# Shaping a minibinder for a BrnT family toxin

How can a small helical protein cover exposed hydrophobic side chains while also satisfying the acids and backbone groups among them? That is the problem posed by this site on a BrnT family toxin from Gammaproteobacteria. Burying nonpolar surface is generally favorable, but polar groups that lose their water need new partners.

Target sequence: MPVLSLFGLIFEWHDDKFELVHKKRGITLDEVASVFFDSNSLEKEDFGAYSEQRTLIIGMSNQARLLVVVWTQRDETYRIITAFFPTKHQEREYAHARH

Starting binder: QLYKKKFPFTASDIKLKNDLIEFLKKFAKEKGIPVTDAQLEEIVDGVLNLRNDLRSKGKSMREIRRELRKFTDKHKNHPAFMAAFLPDGAAQ

Predicted structure:
Amino acid sequence: MPVLSLFGLIFEWHDDKFELVHKKRGITLDEVASVFFDSNSLEKEDFGAYSEQRTLIIGMSNQARLLVVVWTQRDETYRIITAFFPTKHQEREYAHARH
Amino acid sequence: QLYKKKFPFTASDIKLKNDLIEFLKKFAKEKGIPVTDAQLEEIVDGVLNLRNDLRSKGKSMREIRRELRKFTDKHKNHPAFMAAFLPDGAAQ
């Protein structure tokens, strides 16, 4: 599984999944990783019934746009599952979580 | 030197260092921000030394992420960090 290090954080992903994310949405892995450095980001648990625990993060990317990133912890890495643009409700959640 | 403690870099650390330097060069070029190799190295050494310090203290991934964000905020005006973390057009 390919990895990316950004500022001491280690990310991994499945190439086929992120080729699809990039093709459908124009979101690159480096932009996804930048979301993890937004100090105003909002994290939420995203439980599946029988799957690994997933976390949803809503945050500002290095392209000045909000993303929603679904990830899970794997050892010392952030395993990226998918990424997409927020709904208006999620945008409001992000705005209200700021202090 | 941006972080006071120095740690011996493992082969894995050297790979991370080289990858991060190339990544920051890419961002700096894309945004037209001049950076020197020395500036890139000092930022990346600081990041890796901080990460290794936190790991030696048994800090969690969440704690390490929090401290790395503080480090980048502290050095937000460094050209390498400006290129990587500022939104396109916001710094100009």

Every structure here, and every gain, loss or tie, is estimated by computation rather than measured. Each round mutates the running best, initially the starting binder, and its mutations carry forward only if the variant takes that place. Residues belong to the binder unless assigned to the target.

## Round 1: M61I, F85W, D88H

Q: What do M61I, F85W and D88H do to the starting binder?

A: Predicted binding is about the same, so the start remains the running best. In helix 3, Ile61 trades target Thr77 for target Trp71, and its backbone hydrogen-bonds to target Tyr78. In helix 4, Trp85 keeps target Phe7 but loses target Phe37, while loop residue His88 meets target Asp38. These gains and losses may cancel.

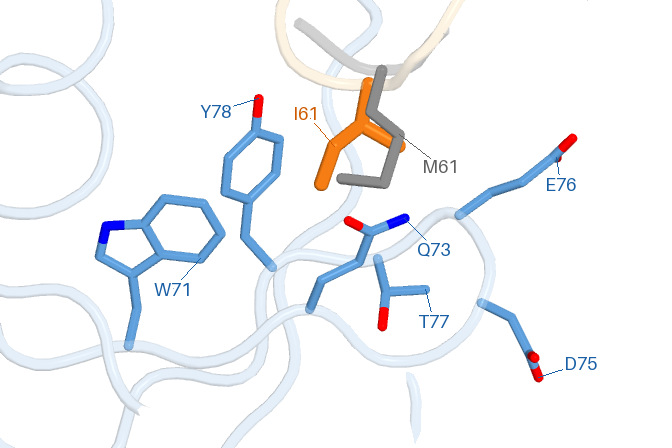
M61I near target Trp71, Gln73, Glu76 and Tyr78, with the old side chain gray, the new one orange and target residues blue. Here and below, any dashes link polar atoms that lie close in one sampled model; the text follows the consensus of the predictions, so the two can differ.

## Round 2: M61P, L68I

Q: How does the binder fare with M61P and L68I?

A: It is predicted to bind much more weakly. In the running best, Met61 lies against the target's Gln73, Glu76, Thr77 and Tyr78, and Leu68 covers the target's Gly8 and Leu9. The variant cannot be placed reliably. Proline lacks a backbone NH and isoleucine branches close to the backbone, so either could disturb how helix 3 sits.

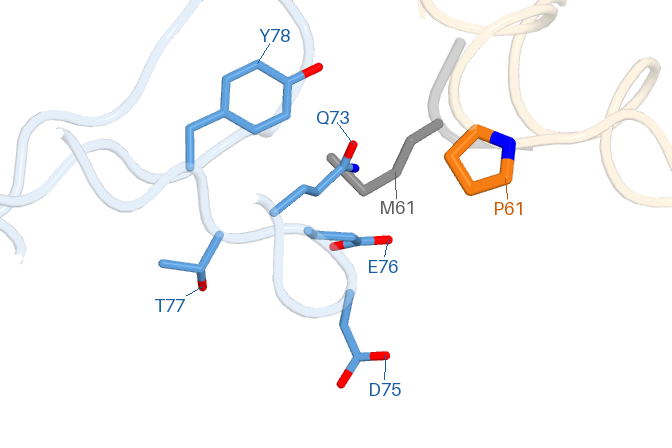
M61P with target Gln73, Glu76, Thr77 and Tyr78.

## Round 3: F27A, F85N

Q: What follows from F27A and F85N?

A: This variant is predicted to bind more weakly. It removes the rings that meet target Asp30 from helix 1 and the target's Phe7 and Phe37 from helix 4. Its position on the target is uncertain, but lost aromatic packing is a plausible cost.

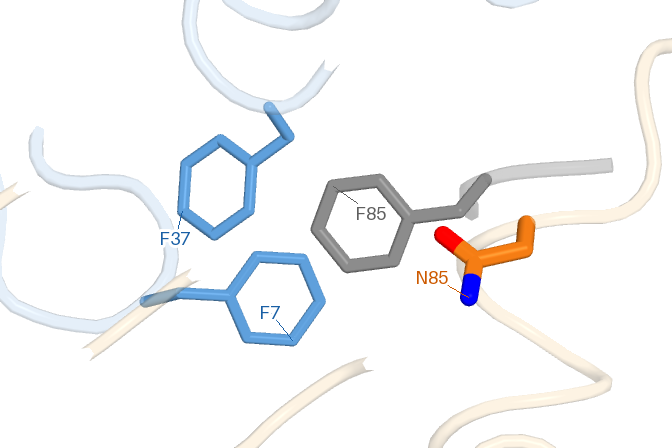
F85N with target Phe7 and Phe37.

## Round 4: M61P, R69A

Q: What happens when M61P is paired with R69A?

A: The design is predicted to bind more weakly. Besides Met61, helix 3 gives up Arg69, which rests on target Phe37 and hydrogen-bonds to the backbone of target Asp38. No dependable model of the complex emerges. Proline, shared with round 2, is a suspect, though it is not tested alone.

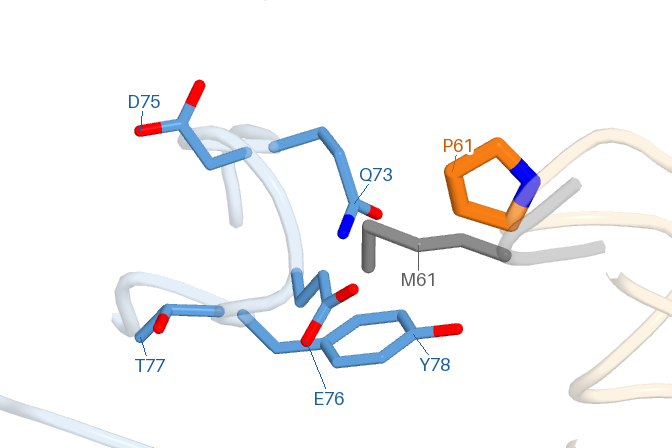
M61P beside target Gln73, Asp75, Glu76, Thr77 and Tyr78.

## Round 5: R55Y, L86I

Q: How do R55Y and L86I affect the design?

A: It is predicted to bind far more weakly. Arg55 in helix 2 forms a salt bridge with target Glu76, whereas loop residue Leu86 only grazes target Asn62. Tyrosine is bulky and uncharged and may suit the acidic site poorly, but the variant's contacts are too uncertain to confirm this.

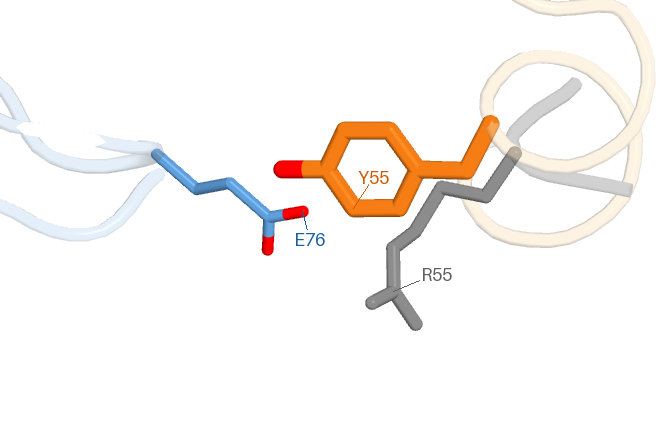
R55Y with target Glu76.

## Round 6: L68E, T72S

Q: What is the effect of L68E and T72S?

A: Much weaker binding is predicted. On helix 3, Leu68 covers the target's Gly8 and Leu9, and Thr72 touches target Phe37. The variant has no trustworthy placement. Glutamate would bring a charge into nonpolar surroundings, a likely penalty, and serine lacks threonine's methyl group.

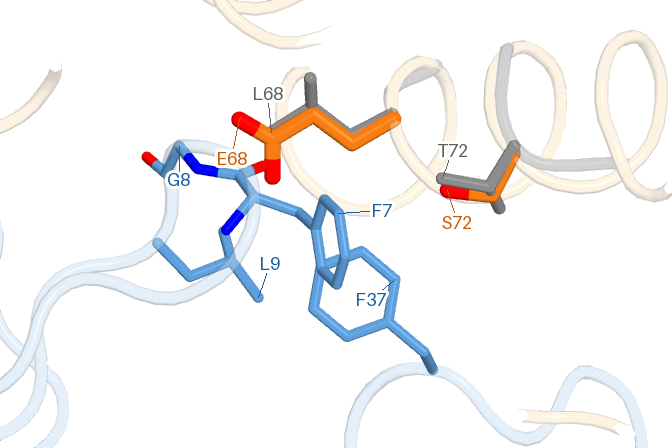
L68E and T72S laid onto the earlier design's pose, with target Phe7, Gly8, Leu9 and Phe37.

## Round 7: F23N, V47A

Q: Where do F23N and V47A leave the binder?

A: It is predicted to bind much more tightly and becomes the running best. In helix 1, Phe23 contacts the target's Leu4, Leu6 and Asp30, whereas Asn23 merely brushes that Leu4. In helix 2, Ala47 keeps valine's contact with target Phe7, Ile43 now reaches the same ring, and Arg51 loses its salt bridge to target Glu76. The smaller alanine may let helix 2 settle around the ring, but neither mutation is isolated, and the contacts do not readily explain so large a gain.

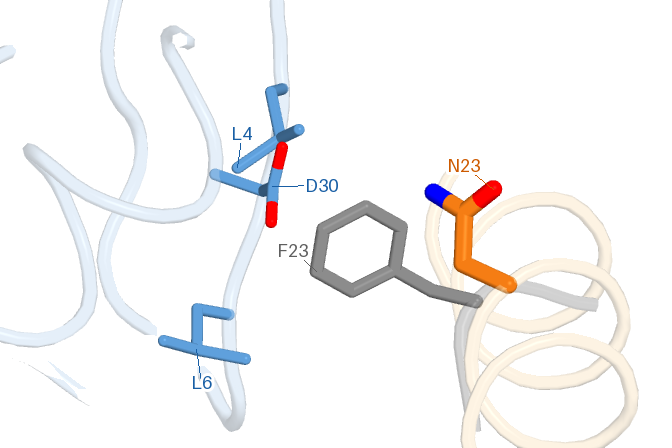
F23N with target Leu4, Leu6 and Asp30.

## Round 8: L16Q, R69A

Q: What comes of L16Q and R69A?

A: The variant is predicted to bind more tightly, and both mutations carry forward. Gln16 in helix 1 retains leucine's contacts with the target's Ser5 and Ile10, and its backbone hydrogen-bonds to that serine. Ala69 sits against the target's Phe37 and Ser39. Arg69's hydrogen bonds disappear, but Arg65 takes over those to the target's Phe36 backbone and Ser41. A small residue at 69 may leave room for the neighboring arginine.

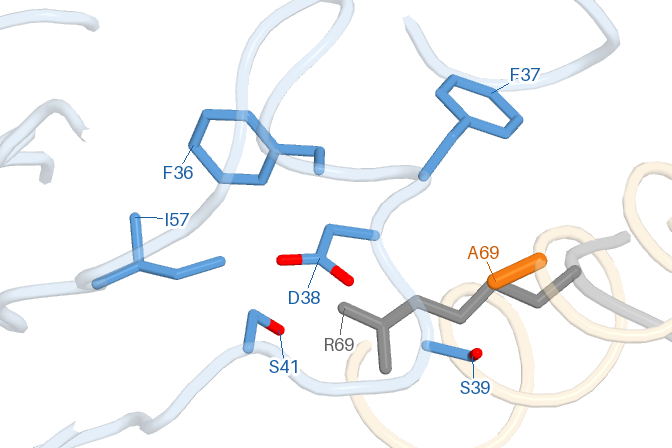
R69A with target Phe36, Phe37, Asp38, Ser39 and Ser41.

## Round 9: R55K, M61P, R62K

Q: How does the design respond to R55K, M61P and R62K?

A: It is predicted to bind far more weakly. Lys55 forms a salt bridge with target Glu76, and Lys62 in helix 3 preserves the one to target Glu43. Pro61, however, keeps only target Gln73 among methionine's partners, and Arg65 swaps its newly acquired hydrogen bonds for bonding to target Tyr78. With the charges conserved, proline is the likeliest cause, consistent with rounds 2 and 4.

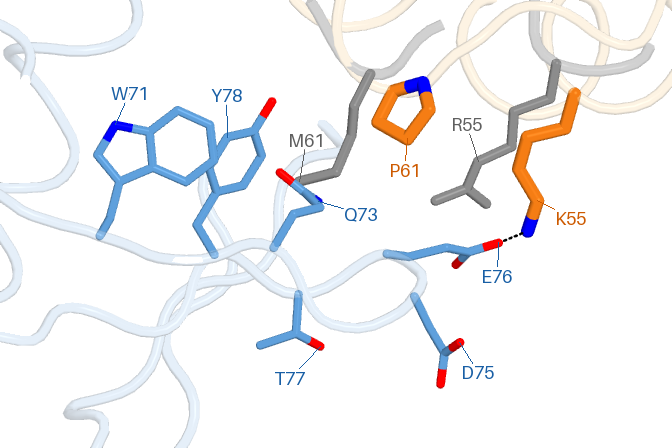
M61P and R55K with target Gln73, Glu76, Thr77 and Tyr78.

## Round 10: Q16W, F27N, R65V

Q: What results from Q16W, F27N and R65V?

A: Binding is predicted to be much weaker. Gln16 and Phe27 contact the target's Ser5, Ile10 and Asp30 between them, while Arg65 bonds to the target's Phe36 backbone, Ser41 and Glu43. Valine cannot supply those polar links, which may matter most, although the new complex cannot be modelled with confidence.

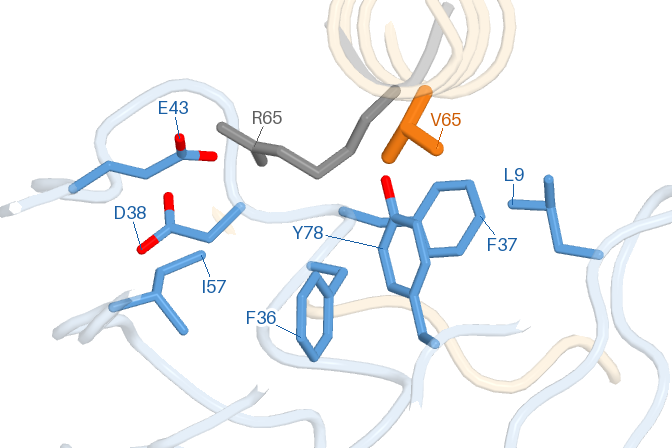
R65V with target Leu9, Phe36, Glu43 and Tyr78.

## Round 11: R55K, D88N

Q: What do R55K and D88N do together?

A: Predicted binding is essentially unchanged, and the running best stands. Lys55 makes a salt bridge with target Glu76, which Arg55 simply touches in this design. Asp88 skims the target's Asn62 and Gln63, and Asn88 only the latter. Either positive side chain appears acceptable at 55.

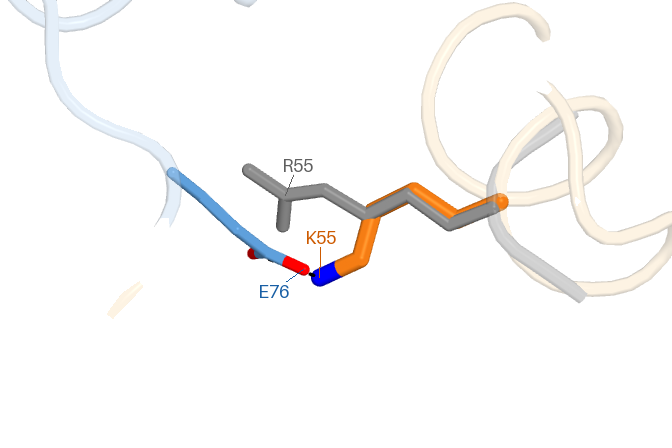
R55K with target Glu76.

## Round 12: F81H, D88E

Q: How does a variant with F81H and D88E compare?

A: It is predicted to bind about as tightly and is not kept. In helix 4, His81 loses phenylalanine's contact with target Phe7, but Thr72 now meets that ring, perhaps compensating. Glu88, like aspartate, lies only lightly against target Gln63.

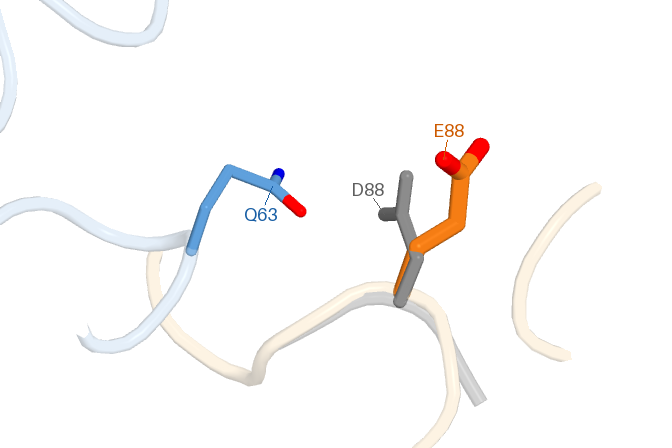
D88E with target Gln63.

## Round 13: L20N, N23F, F27K

Q: What happens with L20N, N23F and F27K, all in helix 1?

A: The design is predicted to bind more tightly and becomes the running best. Where Leu20 rests on the target's Leu6 and Phe7, Asn20 lies along the target's Ser5 and Leu6 and hydrogen-bonds to its Phe7 backbone. Phe23 regains the target's Leu4, Leu6 and Asp30, and Lys27 adds a salt bridge to that aspartate, which Phe27 could only touch. Better polar matching may outweigh the backbone hydrogen bonds lost by Gln16 and Met61, though no single mutation can take the credit.

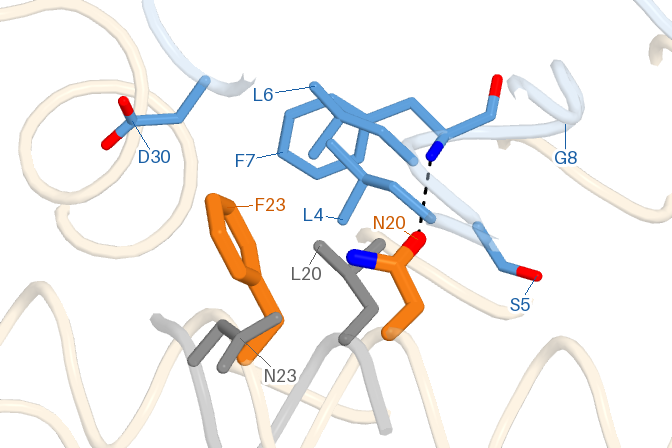
L20N and N23F with target Leu4, Ser5, Leu6, Phe7 and Asp30.

## Round 14: F23N, K31Y, L48Q

Q: What is the effect of F23N, K31Y and L48Q?

A: Predicted binding holds level, so none is kept. Asn23 again gives up most of the ring's contacts, Tyr31 in helix 1 loses a faint touch on target Asn62, and Gln48 in helix 2 grazes target Gly8 as leucine does. Val44 gains target Phe7, which may compensate. Phe23 seems dispensable, hinting that V47A matters more in round 7.

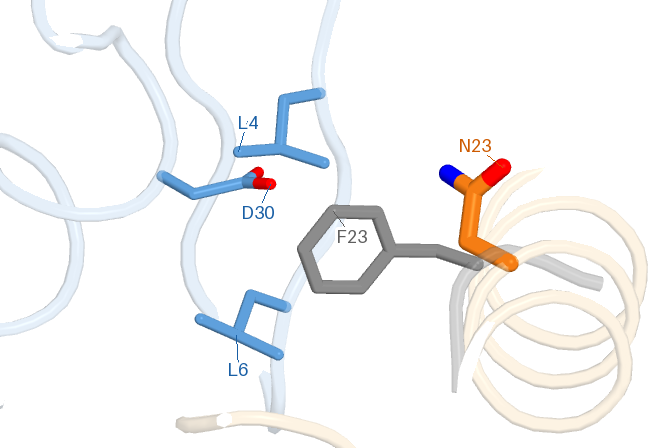
F23N beside target Leu4, Leu6 and Asp30.

## Round 15: R55M, A69L, A84S

Q: How does the binder fare with R55M, A69L and A84S?

A: It is predicted to bind more weakly. Met55 still touches target Glu76 but cannot form the salt bridge. Leu69 keeps alanine's partners, the target's Phe37 and Ser39, yet Asp73 loses its hydrogen bond to that serine. In helix 4, Ser84 retains its backbone bond to target Asn62 but leaves target Phe7. Lost charge, added bulk and reduced nonpolar contact could each contribute.

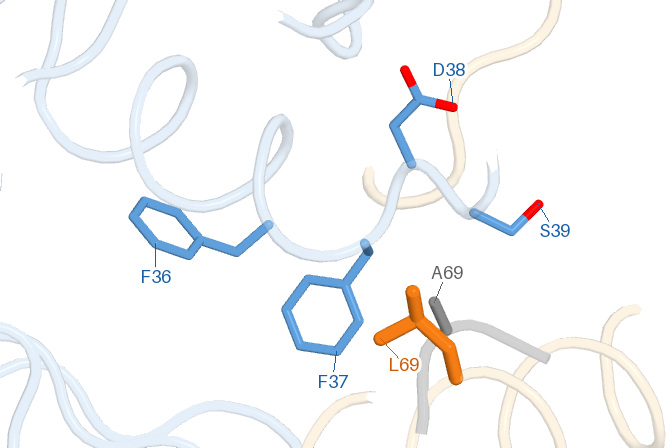
A69L with target Phe36, Phe37, Asp38 and Ser39.

## Round 16: T72L, G89S

Q: What follows from T72L and G89S?

A: No appreciable change in binding is predicted, and the running best stays. Leu72 keeps target Phe37 and extends to target Phe7, but Phe81 loses that ring, so one contact may simply replace another. Loop position 89 has no lasting target contact as either glycine or serine.

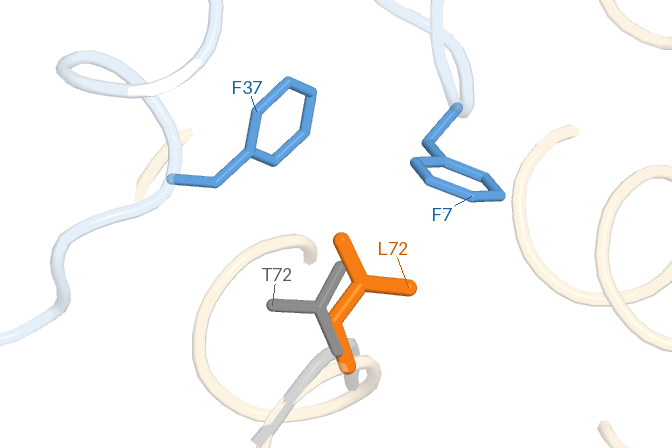
T72L with target Phe7 and Phe37.

## Round 17: N20Y, L48Y, R51M

Q: Where do N20Y, L48Y and R51M leave the design?

A: It is predicted to bind much more weakly. Tyr20 and helix 2's Met51 still touch the target, but the hydrogen bonds from Asn20 and Arg51 to its Phe7 and Gly8 backbone are gone. Tyr48 bonds to target Ser5, while Gln16 loses the target's Ser5 and Ile10. Since Leu20 also lacks the backbone bond, losing Arg51 or crowding by the tyrosines may better explain the size of the drop.

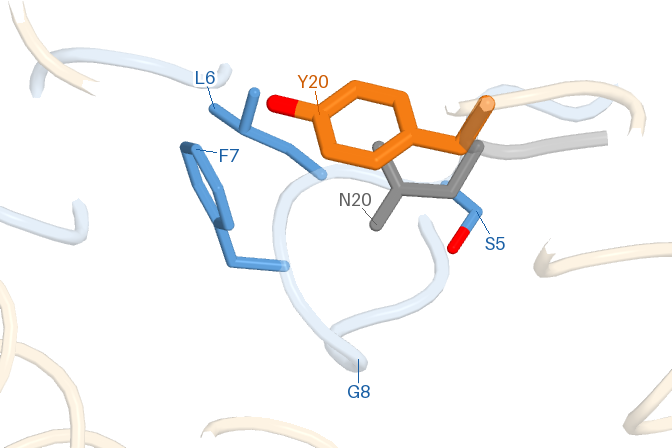
N20Y with target Ser5, Leu6, Phe7 and Gly8.

## Round 18: R65S, A69T

Q: What comes of R65S and A69T?

A: The variant is predicted to bind more weakly. Ser65 touches target Leu9 and hydrogen-bonds to target Tyr78, but lacks arginine's links to the target's Phe36, Ser41 and Glu43. Thr69 picks up the bond to the target's Phe36 backbone, apparently too little to replace a long, charged side chain.

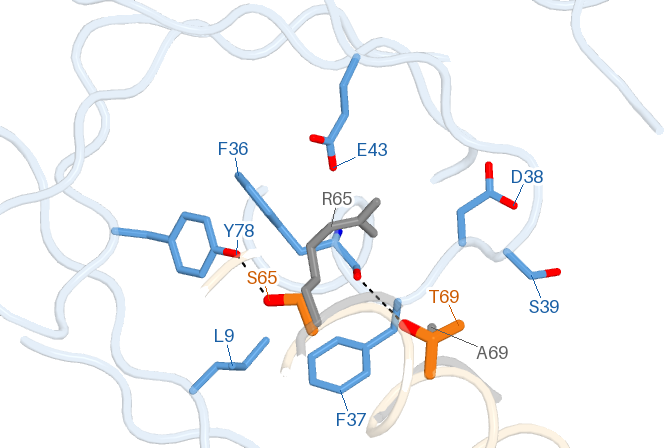
R65S and A69T with target Leu9, Phe36, Phe37, Ser39, Glu43 and Tyr78.

## The overall best design

The round 13 design is the overall best and is predicted to bind much more tightly than the start, with a confidently modelled interface. It carries L16Q, L20N, F27K, V47A and R69A, with position 23 back at phenylalanine.

Final sequence: QLYKKKFPFTASDIKQKNDNIEFLKKKAKEKGIPVTDAQLEEIVDGALNLRNDLRSKGKSMREIRRELAKFTDKHKNHPAFMAAFLPDGAAQ

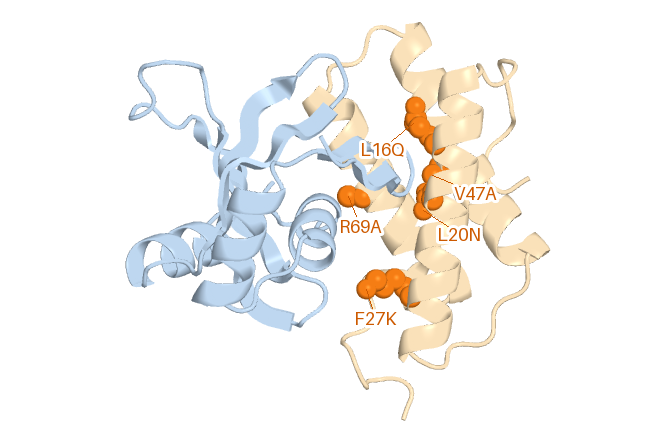
The whole final complex, with the target pale blue, the binder pale orange and side chains that differ from the start as orange spheres.

## What this target wants from a binder

The predictions favor a nonpolar center, although grouped mutations make each positional preference an inference. Leu24, Ile43, a small Ala47, Phe81, Ala84 and Phe85 surround target Phe7. Leu68 covers the target's Gly8 and Leu9, while a compact Ala69 joins Thr72 and Phe85 on target Phe37. Position 61 appears to accept methionine or isoleucine against target Tyr78.

Around this center, they favor matched polar partners: Gln16 beside target Ser5, Asn20 and Arg51 for the target's Phe7 and Gly8 backbone, Lys27 for target Asp30, arginine or lysine at 55 for target Glu76, and Arg65 for the target's Phe36 backbone, Ser41 and Glu43. Positions 23, 81 and 88 seem more permissive.

The predictions weigh against designs with proline at 61, a negative charge at 68, short side chains at 65, uncharged residues at 51 or 55, asparagine at 85, or tyrosines at both 20 and 48.